What Thioredoxin Asks of a Minibinder, One Replacement at a Time

Target, thioredoxin from Gammaproteobacteria: MTEPLLDPWNDAARIAAYLEDTSTRLVIGLGAEWCSRCESVQPQFATLARAPARAEHWLWLNLEEHGELLGDFMPQTLPLLWVYEGPQLIHYGSPEALTGSLDSTAFLNAMAPLTPTPEANIRDCLVKPVWAI

Starting binder, a minibinder of 83 residues: SDKKLQGLSEKEYKEEMYNRQLGGVKYLIMIFEEADSVEEVLEDYSAEKMLAFLDRALLYLVEFDKENYEIAKKIKKRIEEHL

Thioredoxins are small redox proteins that work through a pair of cysteines, and one of these, Cys35, lies within the site targeted here. The site mixes two kinds of surface. Part of it is greasy: Trp9, Trp34, Leu63, Met74, Pro75 and Leu78. Around this lie acidic residues: Glu33, Glu39, Glu64, Glu65 and Glu68. The binder covers the site with an N-terminal loop, the long helix 1, and a second region running from Asp44 to Phe53.

Every structure and every binding effect described here was computed, not measured in a laboratory. Each mutant is compared with the template, meaning the best design so far, and a replacement is carried forward only when the mutant becomes the new template.

1. S1Y changes the first residue of the binder's N-terminal loop. In the template, the backbone of Ser1 hydrogen-bonds to the target's Asn10. The replacement is predicted to be neutral, so the template stays as it is. Tyr1 only just comes within reach of Asn10, and the hydrogen bond is gone. A contact at the very end of the chain probably contributes little, which would explain why losing it costs so little.

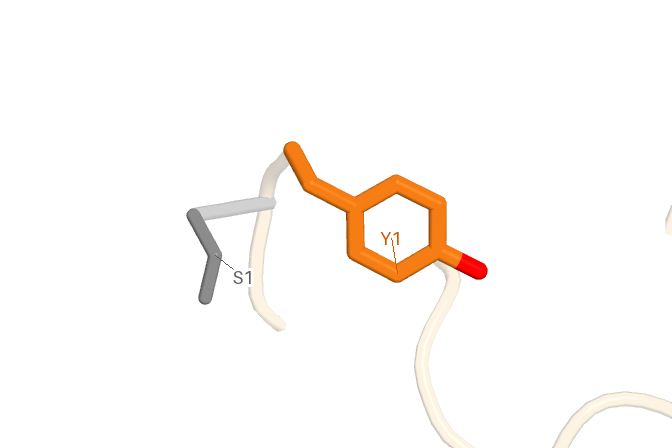
S1Y near the start of the binder, with the old side chain in gray, the new one in orange and no target residue close enough to be drawn in blue. Only one of the repeated predictions is pictured each time, with dashes for its possible hydrogen bonds; the text follows the consensus of the predictions, so the two can differ.

2. S1T tries a smaller change at the same position, again starting from a serine whose backbone bonds to Asn10. By the model, this mutant is about as likely to bind as the template, which is kept. Thr1 preserves the backbone hydrogen bond, and the binder's Lys4 now reaches Trp131, touching it and hydrogen-bonding to its backbone. Threonine is small and polar like serine, so a near-equal result is unsurprising.

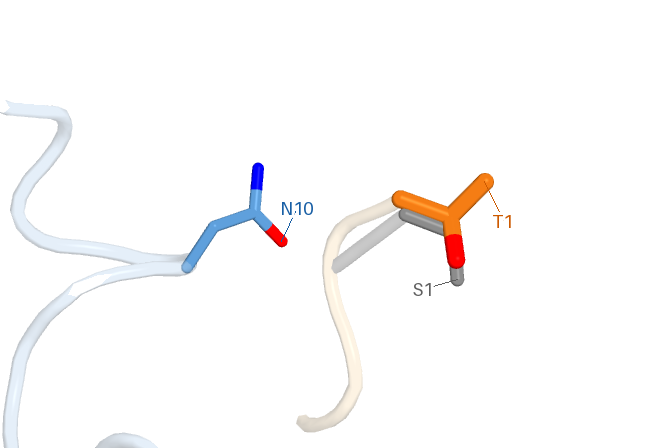
S1T beside the target's Asn10.

3. G24W puts the largest side chain in place of the smallest. Gly24 sits in helix 1, where its backbone pairs with the backbone of the target's Leu63 through a hydrogen bond. The predicted effect is negative, and the template is unchanged. Trp24 does touch Trp34, Leu63 and Glu64, but the backbone bond to Leu63 disappears, and both Asp2 and Arg20 of the binder lose their contact with Trp9. The likely reason is bulk: there seems to be too little room here for a large ring without disturbing its neighbors.

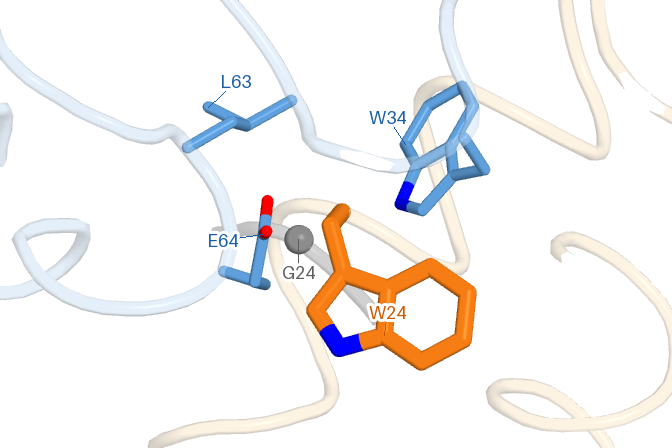
G24W against the target's Trp34, Leu63 and Glu64.

4. R20L removes a positive charge from helix 1. Arg20 lies against Trp9 and Glu65, and its backbone hydrogen-bonds to that of Gly67. The replacement is predicted to be strongly damaging, and the template stands. Leu20 still touches Trp9 and Glu65, but the backbone bond is lost, and Met30 of the binder no longer meets Met74. Leucine can cover the tryptophan, yet it cannot offer a charge to the nearby glutamates, which probably accounts for part of the loss.

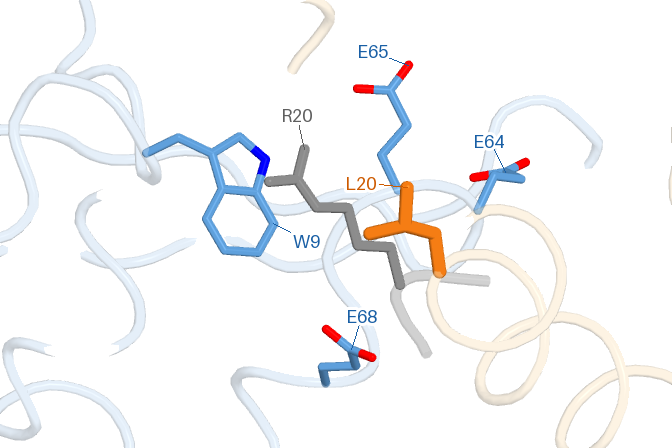
R20L near the target's Trp9, Glu64, Glu65 and Glu68.

5. G24L+Y27Q changes two helix 1 residues together. Gly24 makes the backbone bond to Leu63, while Tyr27 reaches into the greasy area formed by Trp34, Leu63, Met74, Pro75 and Leu78. The model predicts a large loss, so neither replacement is kept. The two new side chains cannot be placed with confidence, so their contacts say nothing reliable. Swapping an aromatic ring for a polar glutamine may well hurt on such a surface, but the pair does not show how much each replacement contributes.

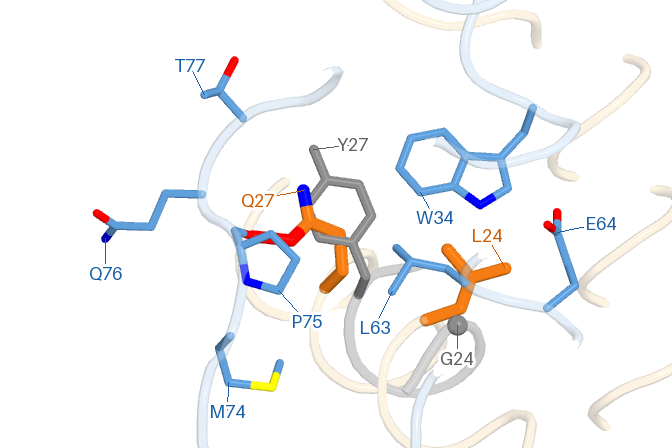
G24L+Y27Q over the target's Trp34, Leu63, Glu64, Met74, Pro75, Gln76 and Thr77.

6. Y27F+K49N combines a subtle change in helix 1 with one in helix 3. Tyr27 fills the same greasy area as before, and Lys49 touches Trp34 while forming a salt bridge with Glu39. This mutant is less likely to bind, by the model, and the template remains. Phe27 keeps all of tyrosine's contacts and adds Thr77. Asn49 still touches Trp34 and hydrogen-bonds to Glu39 and to the backbone of Glu33, but it carries no charge. Either the missing hydroxyl at 27 or the missing charge at 49 could be responsible.

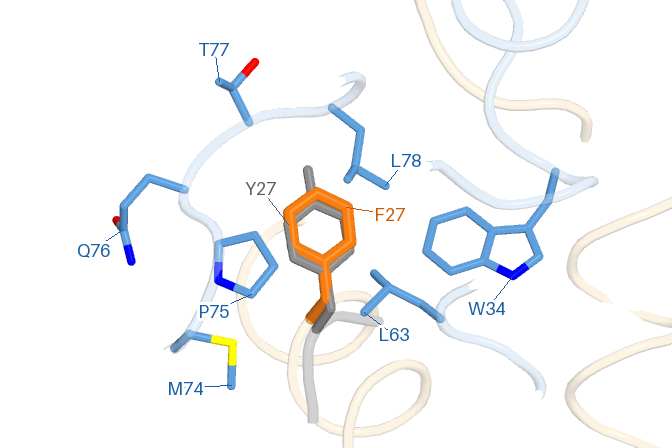
Y27F, one half of the pair, among the target's Trp34, Leu63, Met74, Pro75, Gln76, Thr77 and Leu78.

7. Y27R places a charged side chain where Tyr27 meets Trp34, Leu63, Met74, Pro75 and Leu78. A large predicted loss follows, and the template is retained. Arg27 holds on to Leu63, Met74 and Pro75 but gives up Trp34 and Leu78. Elsewhere, Lys4 gains a hydrogen bond to the backbone of Trp131, and Ile31 now touches Trp34, without rescuing the design. A positive charge is probably a poor match for so greasy a surface.

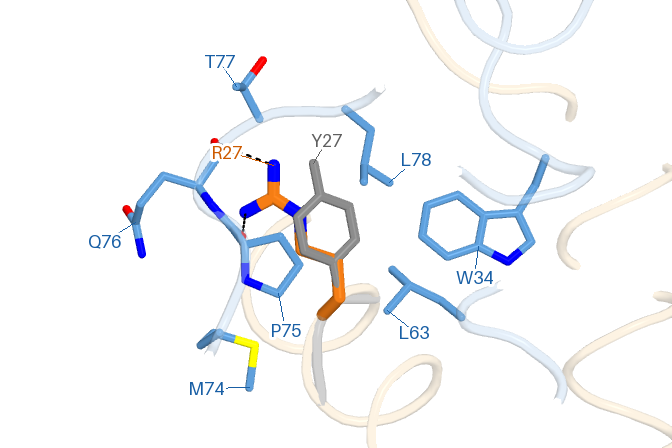
Y27R at the surface made by the target's Trp34, Leu63, Met74, Pro75, Gln76, Thr77 and Leu78.

8. N19R+D44E pairs a helix 1 change with one in helix 2. Asn19 touches Glu68, and the backbone of Asp44 makes two hydrogen bonds to Ser36, one of them to its backbone. Together the replacements are predicted to be tolerated, with no real gain, so the template does not change. Glu44 retains both bonds, as might be expected when the backbone makes them and the charge is the same. Arg19 hardly reaches Glu68, and Lys4 trades its salt bridge with Glu68 for a hydrogen bond to the backbone of Trp131. Small opposing effects could be hidden in the pair.

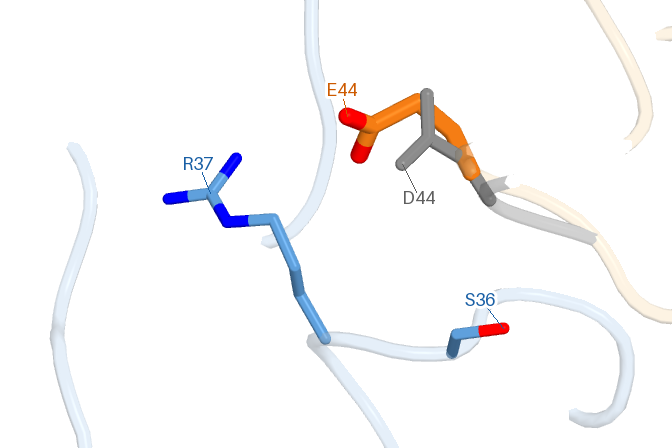
D44E, one half of the pair, beside the target's Ser36 and Arg37.

9. K3A trims a long charged side chain in the N-terminal loop, where Lys3 comes only marginally close to Asn10. Predicted binding is essentially unchanged, and the template is kept. Ala3 has no lasting contact with the target. Since the lysine was doing little at the interface, there was probably little to lose.

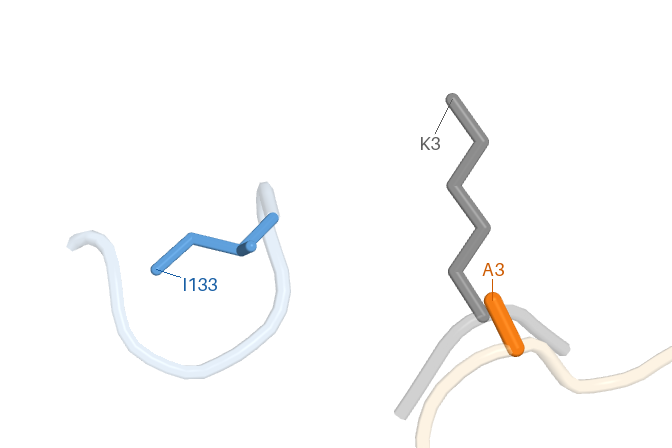
K3A, with the target's Ile133 nearby.

10. Y27L keeps position 27 greasy but removes the ring that touches Trp34, Leu63, Met74, Pro75 and Leu78. The replacement is predicted to be highly deleterious, leaving the template in place. Leu27 nevertheless touches all five of those residues. Lys4 and Ile31 even gain contacts, with Trp131 and Ala132 and with Trp34 respectively, while Met30 loses Met74. The contacts alone do not explain so large a drop, though leucine lacks both the aromatic ring and the hydroxyl of tyrosine.

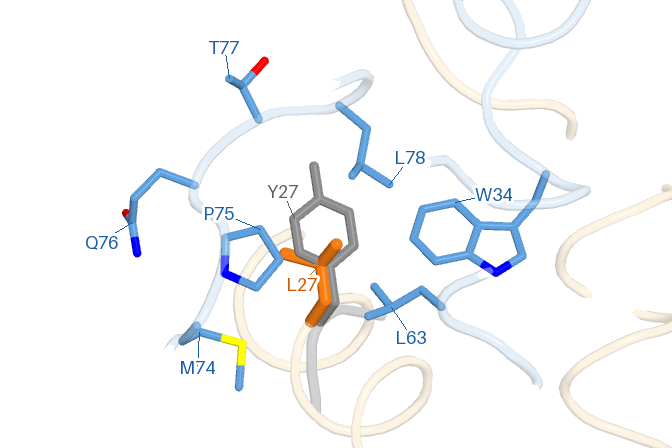
Y27L among the target's Trp34, Leu63, Met74, Pro75, Gln76, Thr77 and Leu78.

11. M30R turns to a helix 1 residue near the edge of the greasy area, where Met30 rests against Met74. The replacement is predicted to be beneficial, and M30R becomes the new template. The side chain of Arg30 hydrogen-bonds to the backbone of Pro75 and Gln76 and also touches Gln76. The likely advantage is polarity: arginine can satisfy exposed backbone groups that methionine cannot.

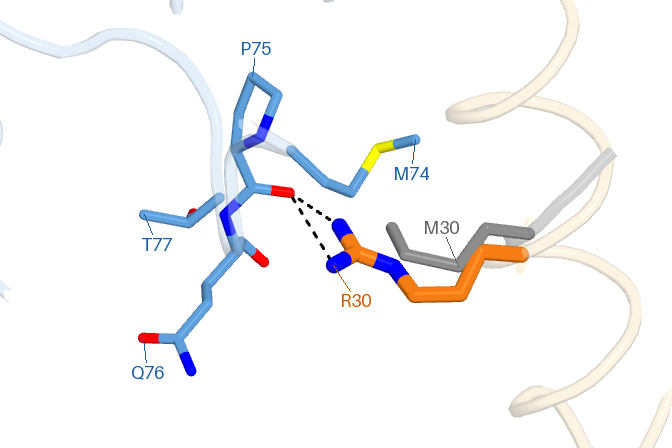
M30R reaching the target's Met74, Pro75, Gln76 and Thr77.

12. N19L+G23A is built on the M30R template and changes two more helix 1 residues. Here Asn19 makes only slight contact with Glu68, and Gly23 is marginally close to Leu63 and Met74. The pair brings a predicted gain, so both replacements join M30R in the new template. Leu19 now rests against Glu68 and Ala23 against Leu63, while Lys4 gains contact with Trp131 and a hydrogen bond to its backbone. Alanine's small greasy side chain plausibly suits Leu63, but the trial does not divide the credit between the two.

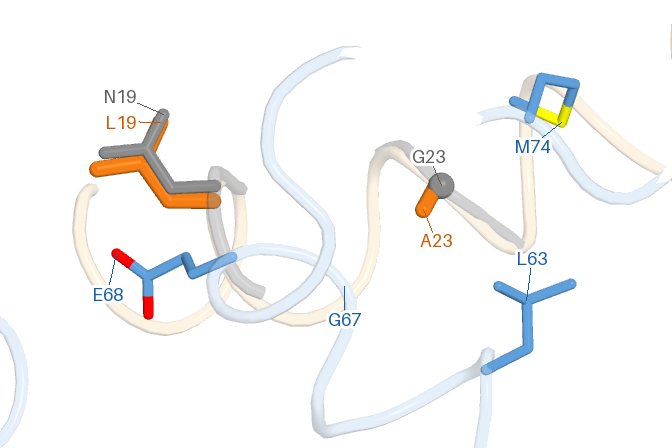
N19L+G23A facing the target's Leu63, Gly67, Glu68 and Met74.

13. L19K revisits position 19, where the template's Leu19 touches Glu68. The predicted effect is close to nil, and leucine stays. Lys19 also touches Glu68, and Arg30 picks up a contact with Met74. An opposite charge beside a glutamate might be expected to help, but no salt bridge appears in the model, which may be why nothing is gained.

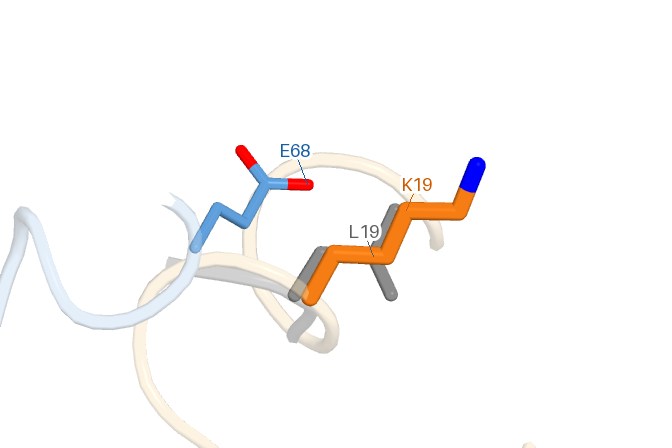
L19K next to the target's Glu68.

14. R20F+S46Y places two aromatic residues. In the current template, Arg20 touches Trp9 and Glu65 and forms a salt bridge with Glu68, while Ser46, in a loop, pairs its backbone with that of Trp34. The combination is predicted to be deleterious, and the template is unchanged. Tyr46 keeps the backbone bond and adds contacts with Trp34, Ser36 and Glu39, including a hydrogen bond to Glu39. Phe20 touches Trp9 and Glu68 but has no charge for a salt bridge. The backbone bond between Gly24 and Leu63 is also lost. Losing the charge at 20 is a plausible cause, although S46Y cannot be cleared.

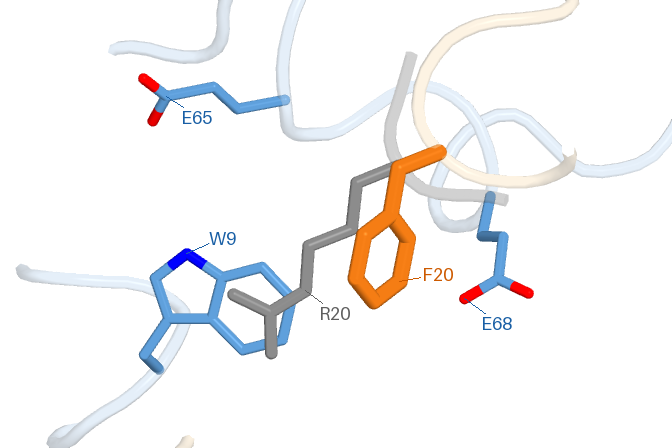
R20F, one half of the pair, near the target's Trp9, Glu65 and Glu68.

15. S1G strips the first residue of its side chain. In this template Ser1 is only marginally close to Asn10. The mutant is predicted to bind about as well as the template, which is retained. The backbone of Gly1 hydrogen-bonds to Asn10, yet this brings no clear benefit, perhaps because the chain end is flexible.

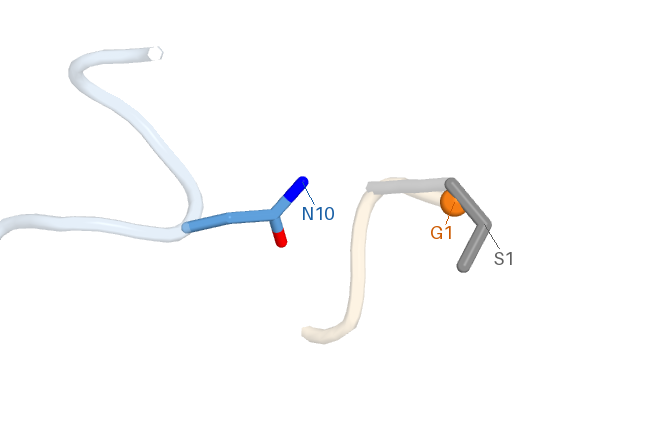
S1G beside the target's Asn10.

16. K4R+F53W alters the N-terminal loop and helix 3. Lys4 forms a salt bridge with Glu68, hydrogen-bonds to the backbone of Trp131 and touches Trp131, Ala132 and Ile133; Phe53 lies against Trp34 and Glu64. The pair is predicted to be neutral and is not carried forward. Arg4 keeps the salt bridge and hydrogen bond and touches Trp9 and Trp131, while Trp53 meets the same two residues as phenylalanine. Both replacements preserve the character of the original side chain, which fits the small effect.

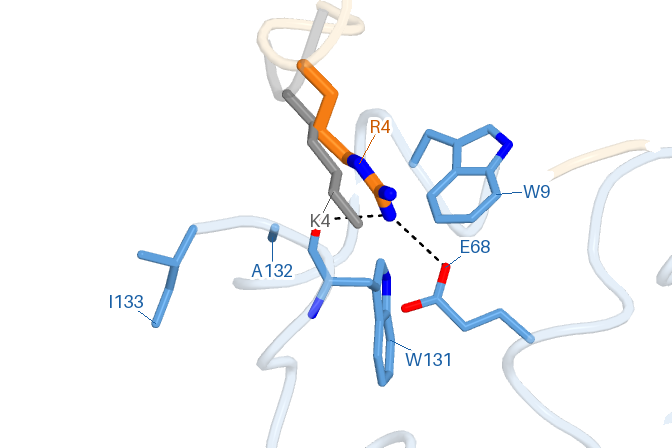
K4R, one half of the pair, among the target's Trp9, Glu68, Trp131, Ala132 and Ile133.

17. K4R is now tested alone, against the same lysine contacts. Again the model sees no meaningful difference, and the template keeps Lys4. Arg4 touches Trp9 and Trp131 and hydrogen-bonds to the backbone of Trp131, but the salt bridge with Glu68 is absent. The new contact with Trp9 may offset that loss.

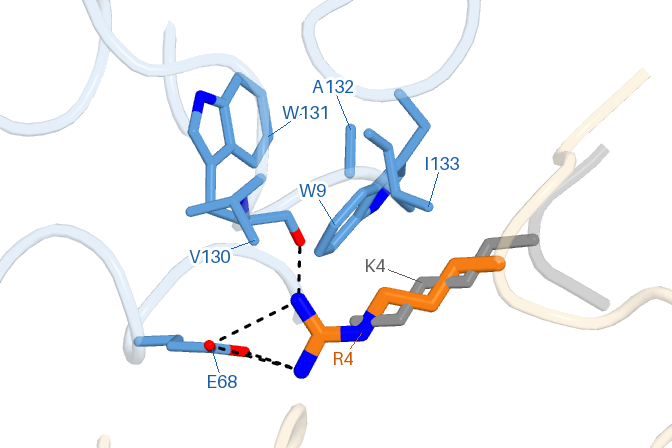
K4R near the target's Trp9, Glu68, Val130, Trp131, Ala132 and Ile133.

The best design overall carries M30R, N19L and G23A, and it is predicted to bind better than the starting design.

Final binder: SDKKLQGLSEKEYKEEMYLRQLAGVKYLIRIFEEADSVEEVLEDYSAEKMLAFLDRALLYLVEFDKENYEIAKKIKKRIEEHL

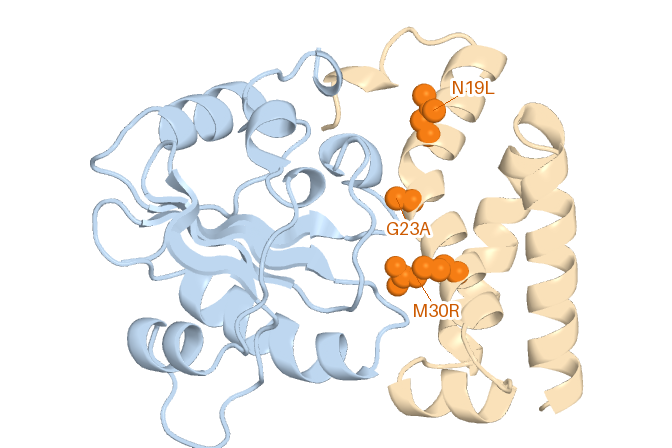
The whole final complex, with the target in pale blue, the binder in pale orange and the side chains that differ from the start shown as orange spheres.

What does this target want from a binder? Above all, the predictions favor tyrosine at position 27, against Trp34, Leu63, Met74, Pro75, Thr77 and Leu78. Arginine and leucine each cost a great deal there, and the pairs containing glutamine or phenylalanine also lose, though their partners may share the blame. Greasy contact alone is not enough at this position.

At position 20, the predictions favor arginine, which can cover Trp9 and also answer the acidic Glu65 and Glu68. Leucine is strongly disfavored, and phenylalanine falls short in a pair. At position 30, arginine is preferred over methionine because, it seems, it can reach the backbone of Pro75 and Gln76.

Close to Leu63, small residues look safest. Tryptophan at 24 is unfavorable, and alanine at 23 belongs to a pair that helps. Position 19 accepts leucine or lysine about equally in the final setting. Position 4 takes either lysine or arginine, so a long, positively charged side chain suits the area around Glu68 and Trp131. Lys49, which pairs with Glu39, is worth keeping, although its replacement was tried only alongside Y27F.

Positions 1 and 3 have little influence, and effort is better spent elsewhere. What to avoid is a charge in the greasy center, bulk where the helix runs close to Leu63, and the loss of positive charge beside the glutamates.